The target was a lysozyme from Lactococcus.

Target sequence: MKVGTKGLNLIKEYEGCRLTAYDIGDGMITIGWGHAESKSSTSLVAGVTTWSQAKADAQLVSDLVSYENAVSGFFTRSFNQSQFDALVSFAYNLGGGVFDKYGWSRTASDSWICSQMILYV

Starting nanobody, numbered sequentially rather than by an antibody scheme: QVQLQESGGGSVQAGGSLKLSCAASGRTSSIIAMGWFRQAPGQDREFVATIFSTGIALYADSVKGRFTISRDNAKNTGYLQMNSLKPEDTAVYYCAAQQLDISRGNELKVYWGQGTQVTVSS

Predicted complex (target, then binder):
Amino acid sequence: MKVGTKGLNLIKEYEGCRLTAYDIGDGMITIGWGHAESKSSTSLVAGVTTWSQAKADAQLVSDLVSYENAVSGFFTRSFNQSQFDALVSFAYNLGGGVFDKYGWSRTASDSWICSQMILYV
Amino acid sequence: QVQLQESGGGSVQAGGSLKLSCAASGRTSSIIAMGWFRQAPGQDREFVATIFSTGIALYADSVKGRFTISRDNAKNTGYLQMNSLKPEDTAVYYCAAQQLDISRGNELKVYWGQGTQVTVSS
């Protein structure tokens, strides 16, 4: 299952977009809609590398594949598009291992899942 | 800070309808999600519905097809239309809002209303 347009827009709302690479001291170089590469292996250069908006948008779609797979691979129940988009946004923000990290059930109810996504702060 | 004010609660016969409102005031920029939870006496608070700024809406299985969540982003107000109400829907309904505070390094905060009573008689 793939993220729809509303899910892409939700992820963008949480992330914000920067078209010049930057470094916030976390060991990564970041650009676009939160795309990050390890300083030890990246060709991105903070303050120097620039992307077009189209490149940033395409990179987000590409980056989402692993998070889409994390949601689909963890749960043994089905989701509608709204549920799937929200779960992928949640995993994108917190990491693809979030469901294992917090001990979620593979068959968790809609009520439980939505509570966790809203209340995790 | 964000303050949430619920309205629209009350008593209704089974099969009836109510519409709840949740008005957000204060520093209301970047409210990503608005939602409803409910708590009946002696039970844990449970999720009812949420709607994101993008229009993505999520529902608990127990209310799907009967409840509709919506929001007016310009007014920072969320709505819960409750149709075909059952005695099991009797609870205090709490509004919640998730805000992204960009000025404090993208900090997420959750705010709660004080709750509004919904009572459904058989």
């Amino acid at each position: 299952m793939k993220v729809g347009t509303k899910g892409l827009n939700l992820i963008k709302e949480y992330e914000g977009c920067r078209l010049t690479a930057y470094d916030i001291g976390d060991g990564m170089i970041t650009i676009g809609w939160g795309h990050a590469e390890s300083k030890s292996s990246t060709s991105l250069v903070a303050g120097v590398t620039t992307w077009s908006q189209a490149k940033a948008d395409a990179q987000l779609v590409s980056d989402l594949v692993s998070y889409e797979n994390a949601v689909s691979g963890f749960f043994t129940r089905s989701f509608n598009q709204s549920q799937f988009d929200a779960l992928v946004s949640f995993a994108y923000n917190l990491g693809g291992g979030v469901f294992d990290k917090y001990g979620w059930s593979r068959t968790a109810s809609d009520s439980w899942i939505c509570s966790q996504m809203i209340l995790y702060v | 800070q964000v303050q949430l004010q619920e309205s629209g609660g009350g008593s209704v016969q089974a099969g009836g309808s109510l519409k709840l409102s949740c008005a957000a005031s204060g520093r209301t920029s970047s409210i990503i999600a608005m939602g409803w939870f409910r708590q009946a006496p002696g039970q844990d608070r449970e999720f009812v519905a949420t709607i994101f700024s993008t229009g993505i809406a999520l529902y608990a299985d127990s209310v799907k097809g009967r409840f509709t969540i919506s929001r007016d982003n310009a007014k920072n107000t969320g709505y819960l239309q409750m149709n075909s109400l059952k005695p099991e829907d009797t609870a205090v309904y709490y509004c919640a809002a998730q805000q992204l505070d960009i000025s404090r390094g993208n900090e997420l905060k959750v705010y709660w209303g004080q709750g509004t009573q919904v009572t459904v008689s058989s």

All structures and binding outcomes described here were computed, and none was measured.

## Positions 56 and 58

With tyrosine in place of Ile56 and methionine in place of Leu58, both in the nanobody's CDR2, the variant was predicted to bind far worse than the starting design. Ile56 had rested against target Lys6, Leu10 and Ser82, and Leu58 against Ser82, Gln83 and Cys114. No reliable complex emerged, and neither substitution could be blamed individually.

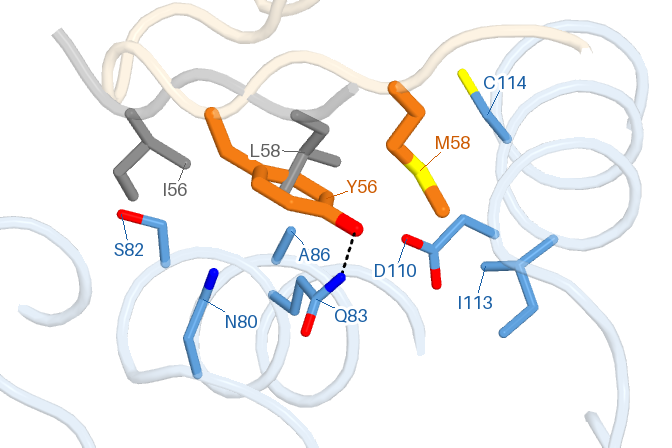
Tyrosine in place of Ile56 and methionine in place of Leu58, near target Ser82, Gln83 and Cys114, with old side chains gray, new ones orange and target residues blue. The close-ups each come from a single predicted structure, whose polar contacts are dashed; the discussion ignores those that don't recur across predictions.

## Position 56

Histidine in place of Ile56, alone, was expected to cost much affinity. The binding mode became uncertain, suggesting that a flat, polar ring could not replace branched hydrocarbon against target Leu10. The starting sequence remained the working design.

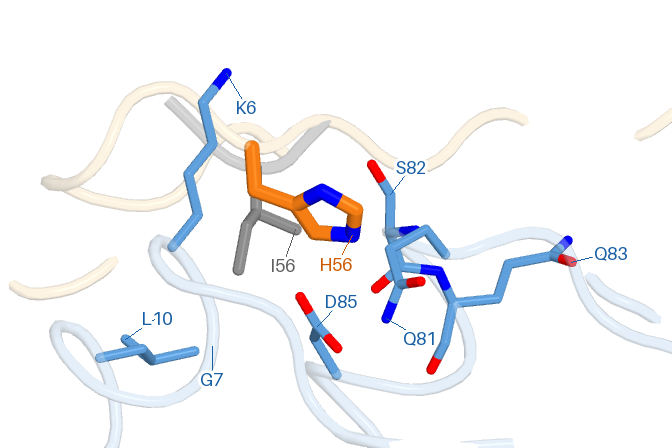
Histidine in place of Ile56, overlaid on the earlier pose near target Lys6, Leu10 and Ser82.

## Positions 55 and 106

Aspartate in place of Gly55 (CDR2) and arginine in place of Asn106 (CDR3) likely made a tighter binder, and both entered the working design. Asn106 had only grazed target Tyr14, whereas the longer arginine hydrogen-bonded to the backbone of Glu13, Tyr14 and Glu15 and lay against Glu15. Asp55, like glycine, hardly reached target Lys6. Elsewhere, binder Ala33 took up contact with target Ile118 as Thr50 lost it, and binder Thr54 bonded to the Lys6 backbone. Arginine, well suited to this acidic stretch, was the plausible contributor, though it was not tested alone.

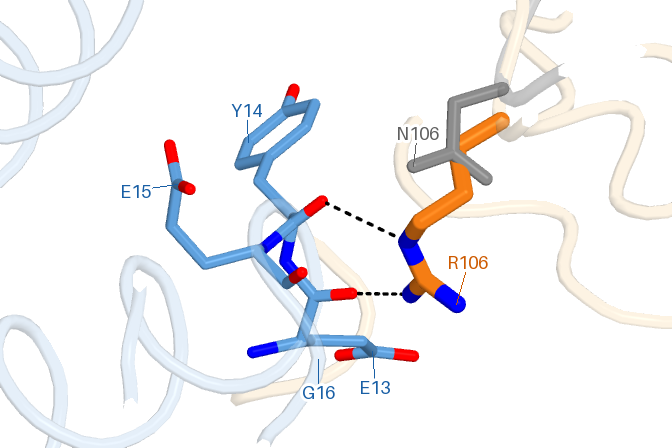
Arginine in place of Asn106, beside target Glu13, Tyr14 and Glu15.

## Position 96

With valine in place of Ala96 in CDR3, the binder gained predicted affinity, and the substitution was kept. Alanine had fallen just short of target Ile118, while valine packed against it, presumably filling a small hydrophobic gap.

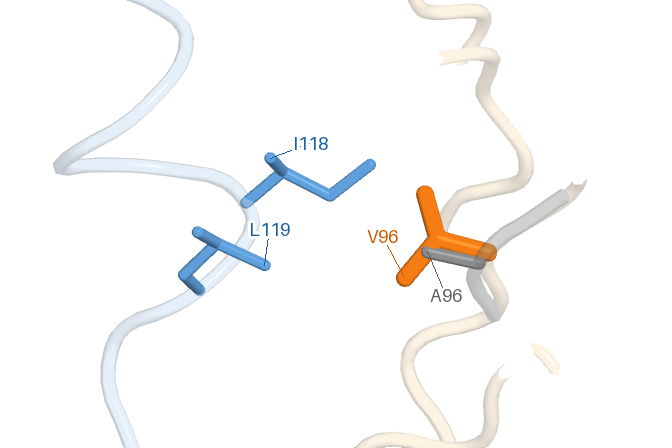
Valine in place of Ala96, near target Ile118 and Leu119.

## Positions 96 and 106

Phenylalanine in place of Val96 and isoleucine in place of Arg106 strongly disfavoured the modelled interaction, and the pair was discarded. Phenylalanine still met target Ile118, but binder Ala33 and Phe37 no longer did, perhaps crowded out by the ring. Isoleucine, lacking side-chain donors, lost arginine's bonds to the target backbone. Either change could have been responsible.

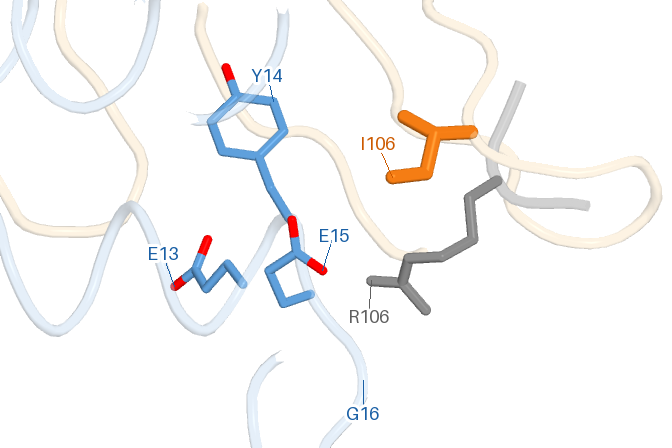
Isoleucine in place of Arg106, near target Glu13, Tyr14 and Glu15.

## Positions 33 and 54

With proline in place of Ala33 (CDR1) and valine in place of Thr54 (CDR2), the variant was predicted to bind worse than the working design. Proline kept contact with target Ile118 and added Tyr14. Valine, shaped like threonine but without its hydroxyl, lost the bond to the target's Lys6 backbone and the packing against Asn9 and Leu10. Binder Ser53 also released target Glu13. These losses may have outweighed the new contacts.

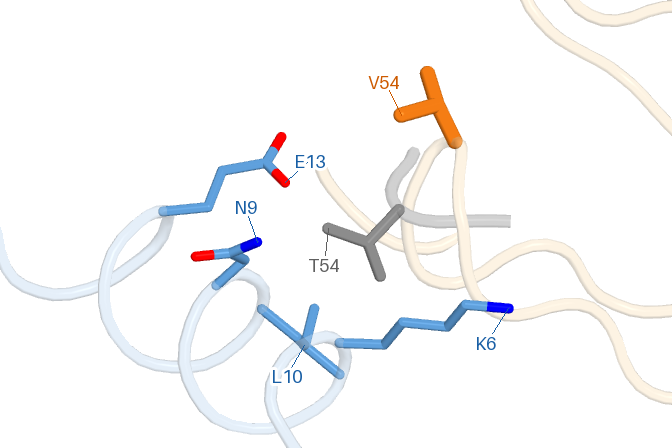
Valine in place of Thr54, near target Lys6, Asn9, Leu10 and Glu13.

## Positions 54 and 98

Tryptophan in place of Thr54 and phenylalanine in place of Gln98 (CDR3) were expected to reduce affinity sharply, and were not retained. Gln98 had hydrogen-bonded to target Tyr14 and the backbone of Met117 and Ile118, which a phenyl ring cannot do. Tryptophan may also have been too bulky for threonine's place near target Lys6, but without a credible complex this remained conjecture.

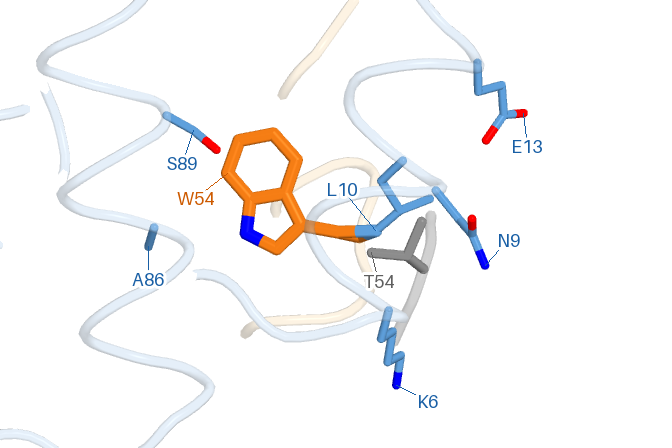
Tryptophan in place of Thr54, near target Lys6, Asn9 and Leu10.

## Positions 52 and 55

Tyrosine in place of Phe52 (CDR2) and glycine in place of Asp55 likely tightened binding, giving a new working design. Tyrosine preserved the ring's packing against target Leu10 and Ala86, the restored glycine remained marginal to Lys6, and binder Thr50 regained Ile118. No hydrogen bond appeared for the added hydroxyl, and the contacts did not reveal which substitution helped.

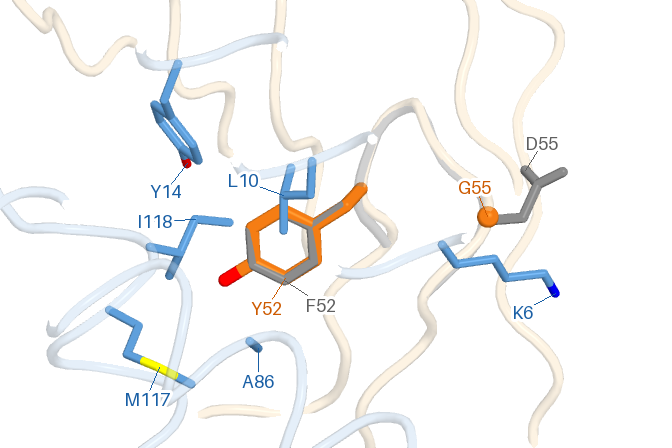
Tyrosine in place of Phe52 and glycine in place of Asp55, with target Lys6, Leu10 and Ala86.

## Position 59

With serine in place of Tyr59 in CDR2, the binder kept about the same predicted affinity, and the working design stood. Tyrosine had merely brushed target Asp110 and serine made no lasting contact, consistent with a peripheral position.

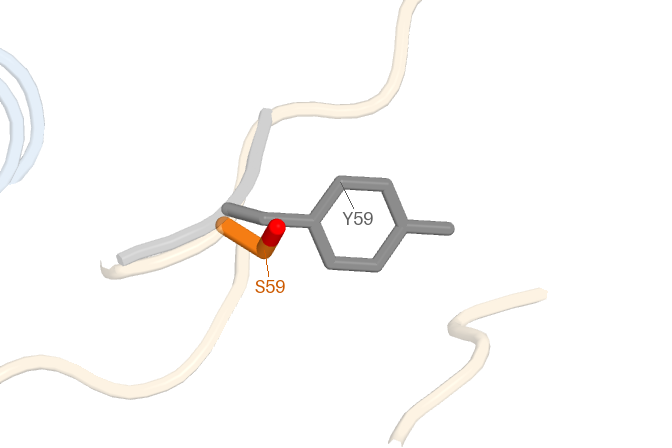
Serine in place of Tyr59, with no target residue close enough to be drawn.

## Positions 35 and 56

Leucine in place of Gly35 (CDR1) and threonine in place of Ile56 left the computed interaction heavily disfavoured, with no dependable pose to carry forward. Gly35 had lain at the edge of contact with target Ile118, where leucine may not have fitted. Threonine offered less hydrocarbon to the target's Lys6, Leu10, Ser82 and Asp85, all of which Ile56 now touched.

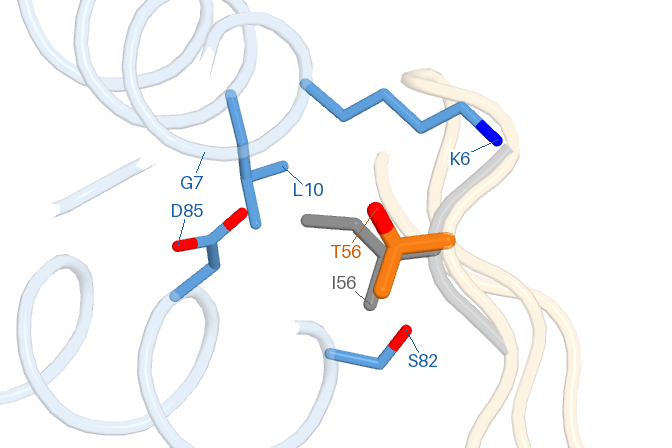
Threonine in place of Ile56, overlaid on the earlier pose near target Lys6, Leu10, Ser82 and Asp85.

## Positions 52 and 58

With asparagine in place of Tyr52 and valine in place of Leu58, predicted binding was far worse than for the working design. The nanobody could not be placed with confidence. Both side chains had shrunk, probably withdrawing hydrophobic surface from target Leu10 and Ala86 and from Cys114, respectively.

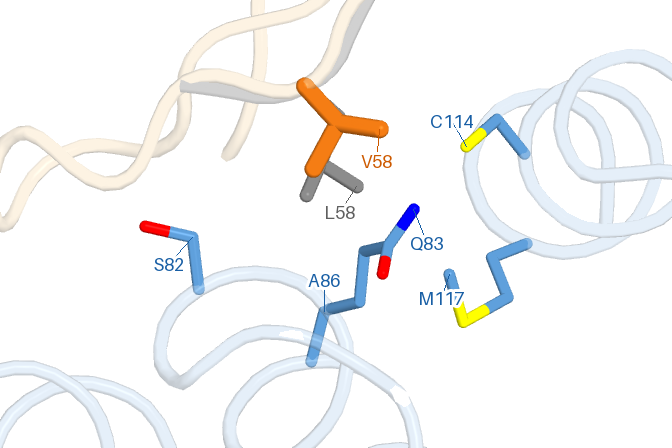
Valine in place of Leu58, overlaid on the earlier pose near target Ser82, Gln83 and Cys114.

## Position 52

Leucine in place of Tyr52 was expected to lose much of the affinity and was set aside. No convincing complex formed although leucine is hydrophobic, implying that target Leu10 and Ala86 called for the breadth of an aromatic ring.

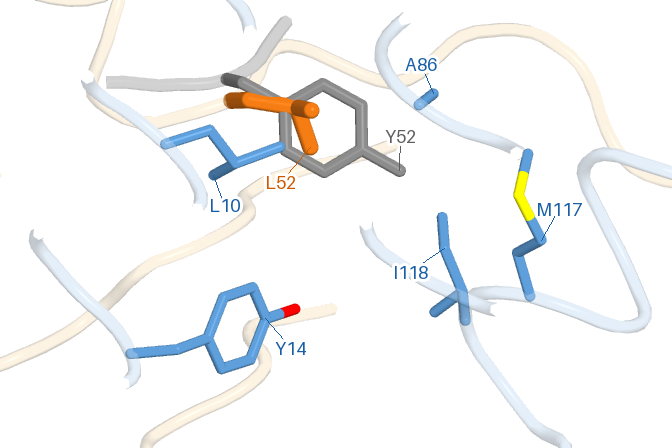
Leucine in place of Tyr52, near target Leu10, Tyr14 and Ala86.

## Position 109

Valine in place of Lys109 in CDR3 likely made the binder neither tighter nor looser, and was not adopted. Both residues only skimmed target Val121, so charge here appeared to matter little.

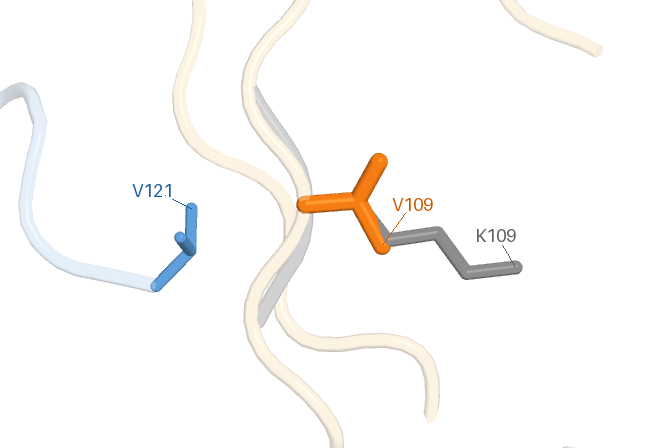
Valine in place of Lys109, near target Val121.

## Position 52 again

With lysine in place of Tyr52, the binder suffered a large loss of predicted affinity, and tyrosine stayed. The pose was unresolved. A flexible, charged chain was presumably a poor substitute for a ring against the nonpolar target residues Leu10 and Ala86.

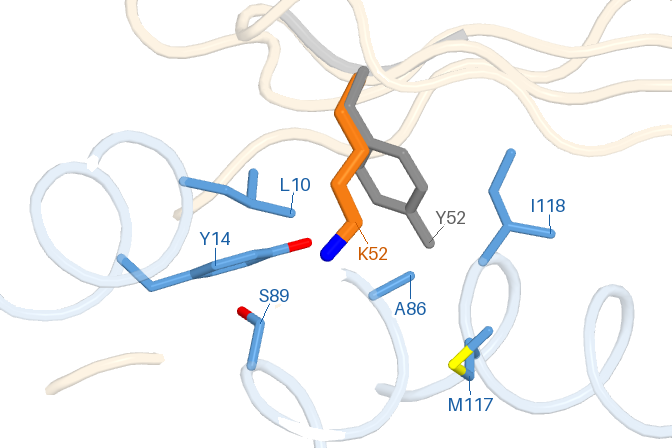
Lysine in place of Tyr52, overlaid on the earlier pose near target Leu10, Tyr14 and Ala86.

## Position 35

Lysine in place of Gly35 strongly disfavoured the modelled interaction and was rejected. No trustworthy pose was found, possibly because a long, charged side chain had no room beside target Ile118.

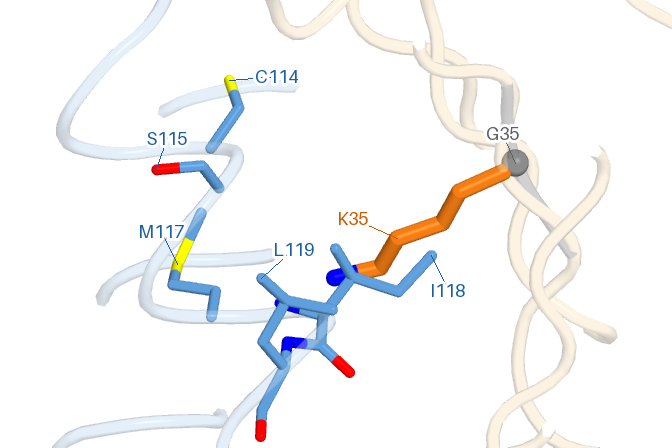
Lysine in place of Gly35, overlaid on the earlier pose near target Ser115, Ile118 and Leu119.

## Position 35 again

With aspartate in place of Gly35, the variant was predicted to bind far worse than the working design. Aspartate scarcely touched target Ile118, but contacts shifted around it: binder Ala33 lost Ile118 and Phe37 lost Ser115 and Leu119, despite gains such as binder Phe47 meeting Ile118. Since both charges had fared badly, this hydrophobic region seemed intolerant of added bulk, charge or both.

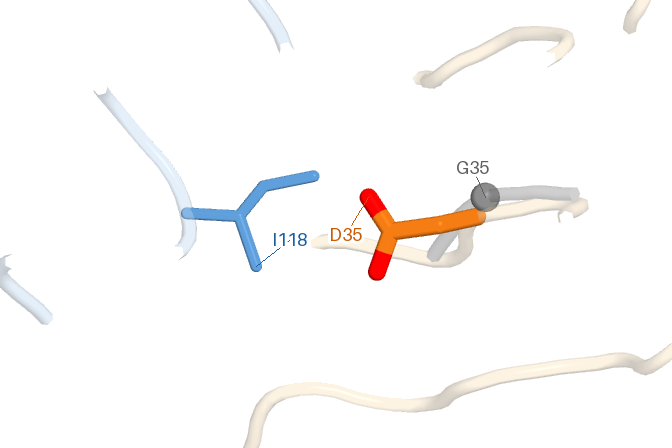
Aspartate in place of Gly35, near target Ile118.

## Positions 56 and 98

Glutamine in place of Ile56 and threonine in place of Gln98 were expected to weaken binding greatly, and were dropped. No secure pose remained to inspect. Glutamine would have brought a polar amide to target Leu10, while threonine was probably too short to bridge Tyr14 and the backbone of Met117, Ile118 and Tyr120 as Gln98 had.

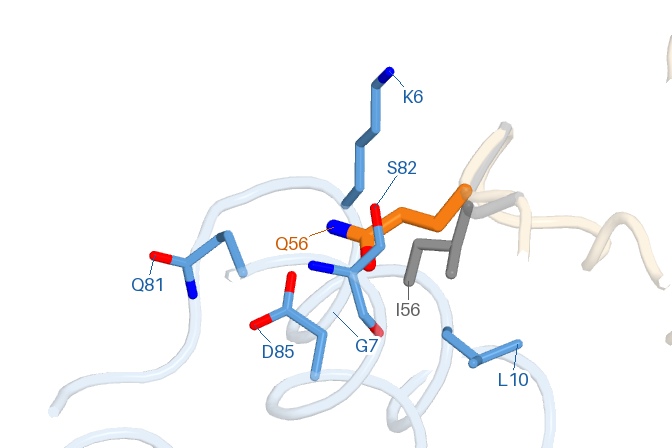
Glutamine in place of Ile56, overlaid on the earlier pose near target Lys6, Leu10 and Ser82.

## Positions 52 and 53

Serine in place of Tyr52 and tryptophan in place of Ser53, both in CDR2, likely made a far looser binder. The variant, which had no well-defined pose, gave up both the ring against target Leu10 and Ala86 and the hydroxyl that had bonded to Glu13. The working design was unchanged.

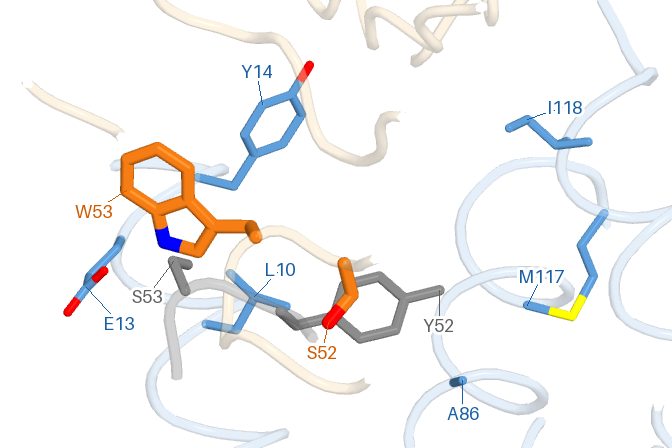
Serine in place of Tyr52 and tryptophan in place of Ser53, near target Leu10, Glu13 and Ala86.

## What the predictions favoured

The best design carried tyrosine in place of Phe52, valine in place of Ala96 and arginine in place of Asn106. It had a confidently modelled interface and was predicted to bind far better than the starting nanobody.

Final sequence: QVQLQESGGGSVQAGGSLKLSCAASGRTSSIIAMGWFRQAPGQDREFVATIYSTGIALYADSVKGRFTISRDNAKNTGYLQMNSLKPEDTAVYYCVAQQLDISRGRELKVYWGQGTQVTVSS

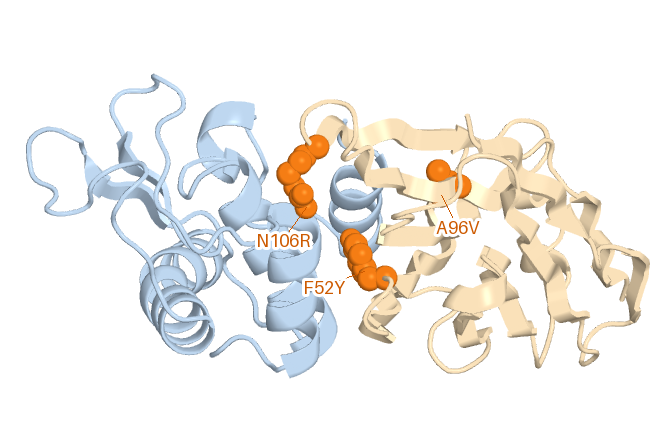
The final complex, with the target pale blue, the binder pale orange and the substituted side chains as orange spheres.

The predictions favoured close hydrophobic packing in two regions. Around target Leu10, Ser82 and Ala86, the binder did best with an aromatic ring at 52, isoleucine at 56 and leucine at 58. Around target Ile118 and Leu119, valine at 96 complemented the untested framework residues Phe37 and Trp112.

The favoured polar residues were Ser53 for target Glu13, Thr54 for the Lys6 backbone, Gln98 for Tyr14 and the backbone near Ile118, and Arg106 for the backbone from Glu13 to Glu15, although each was only ever changed alongside another substitution. Binder positions 59 and 109 tolerated the replacements tried. The changes to avoid, on these predictions, were removing the ring at 52, placing polar or aromatic residues at 56, and replacing Gly35 with a large or charged side chain.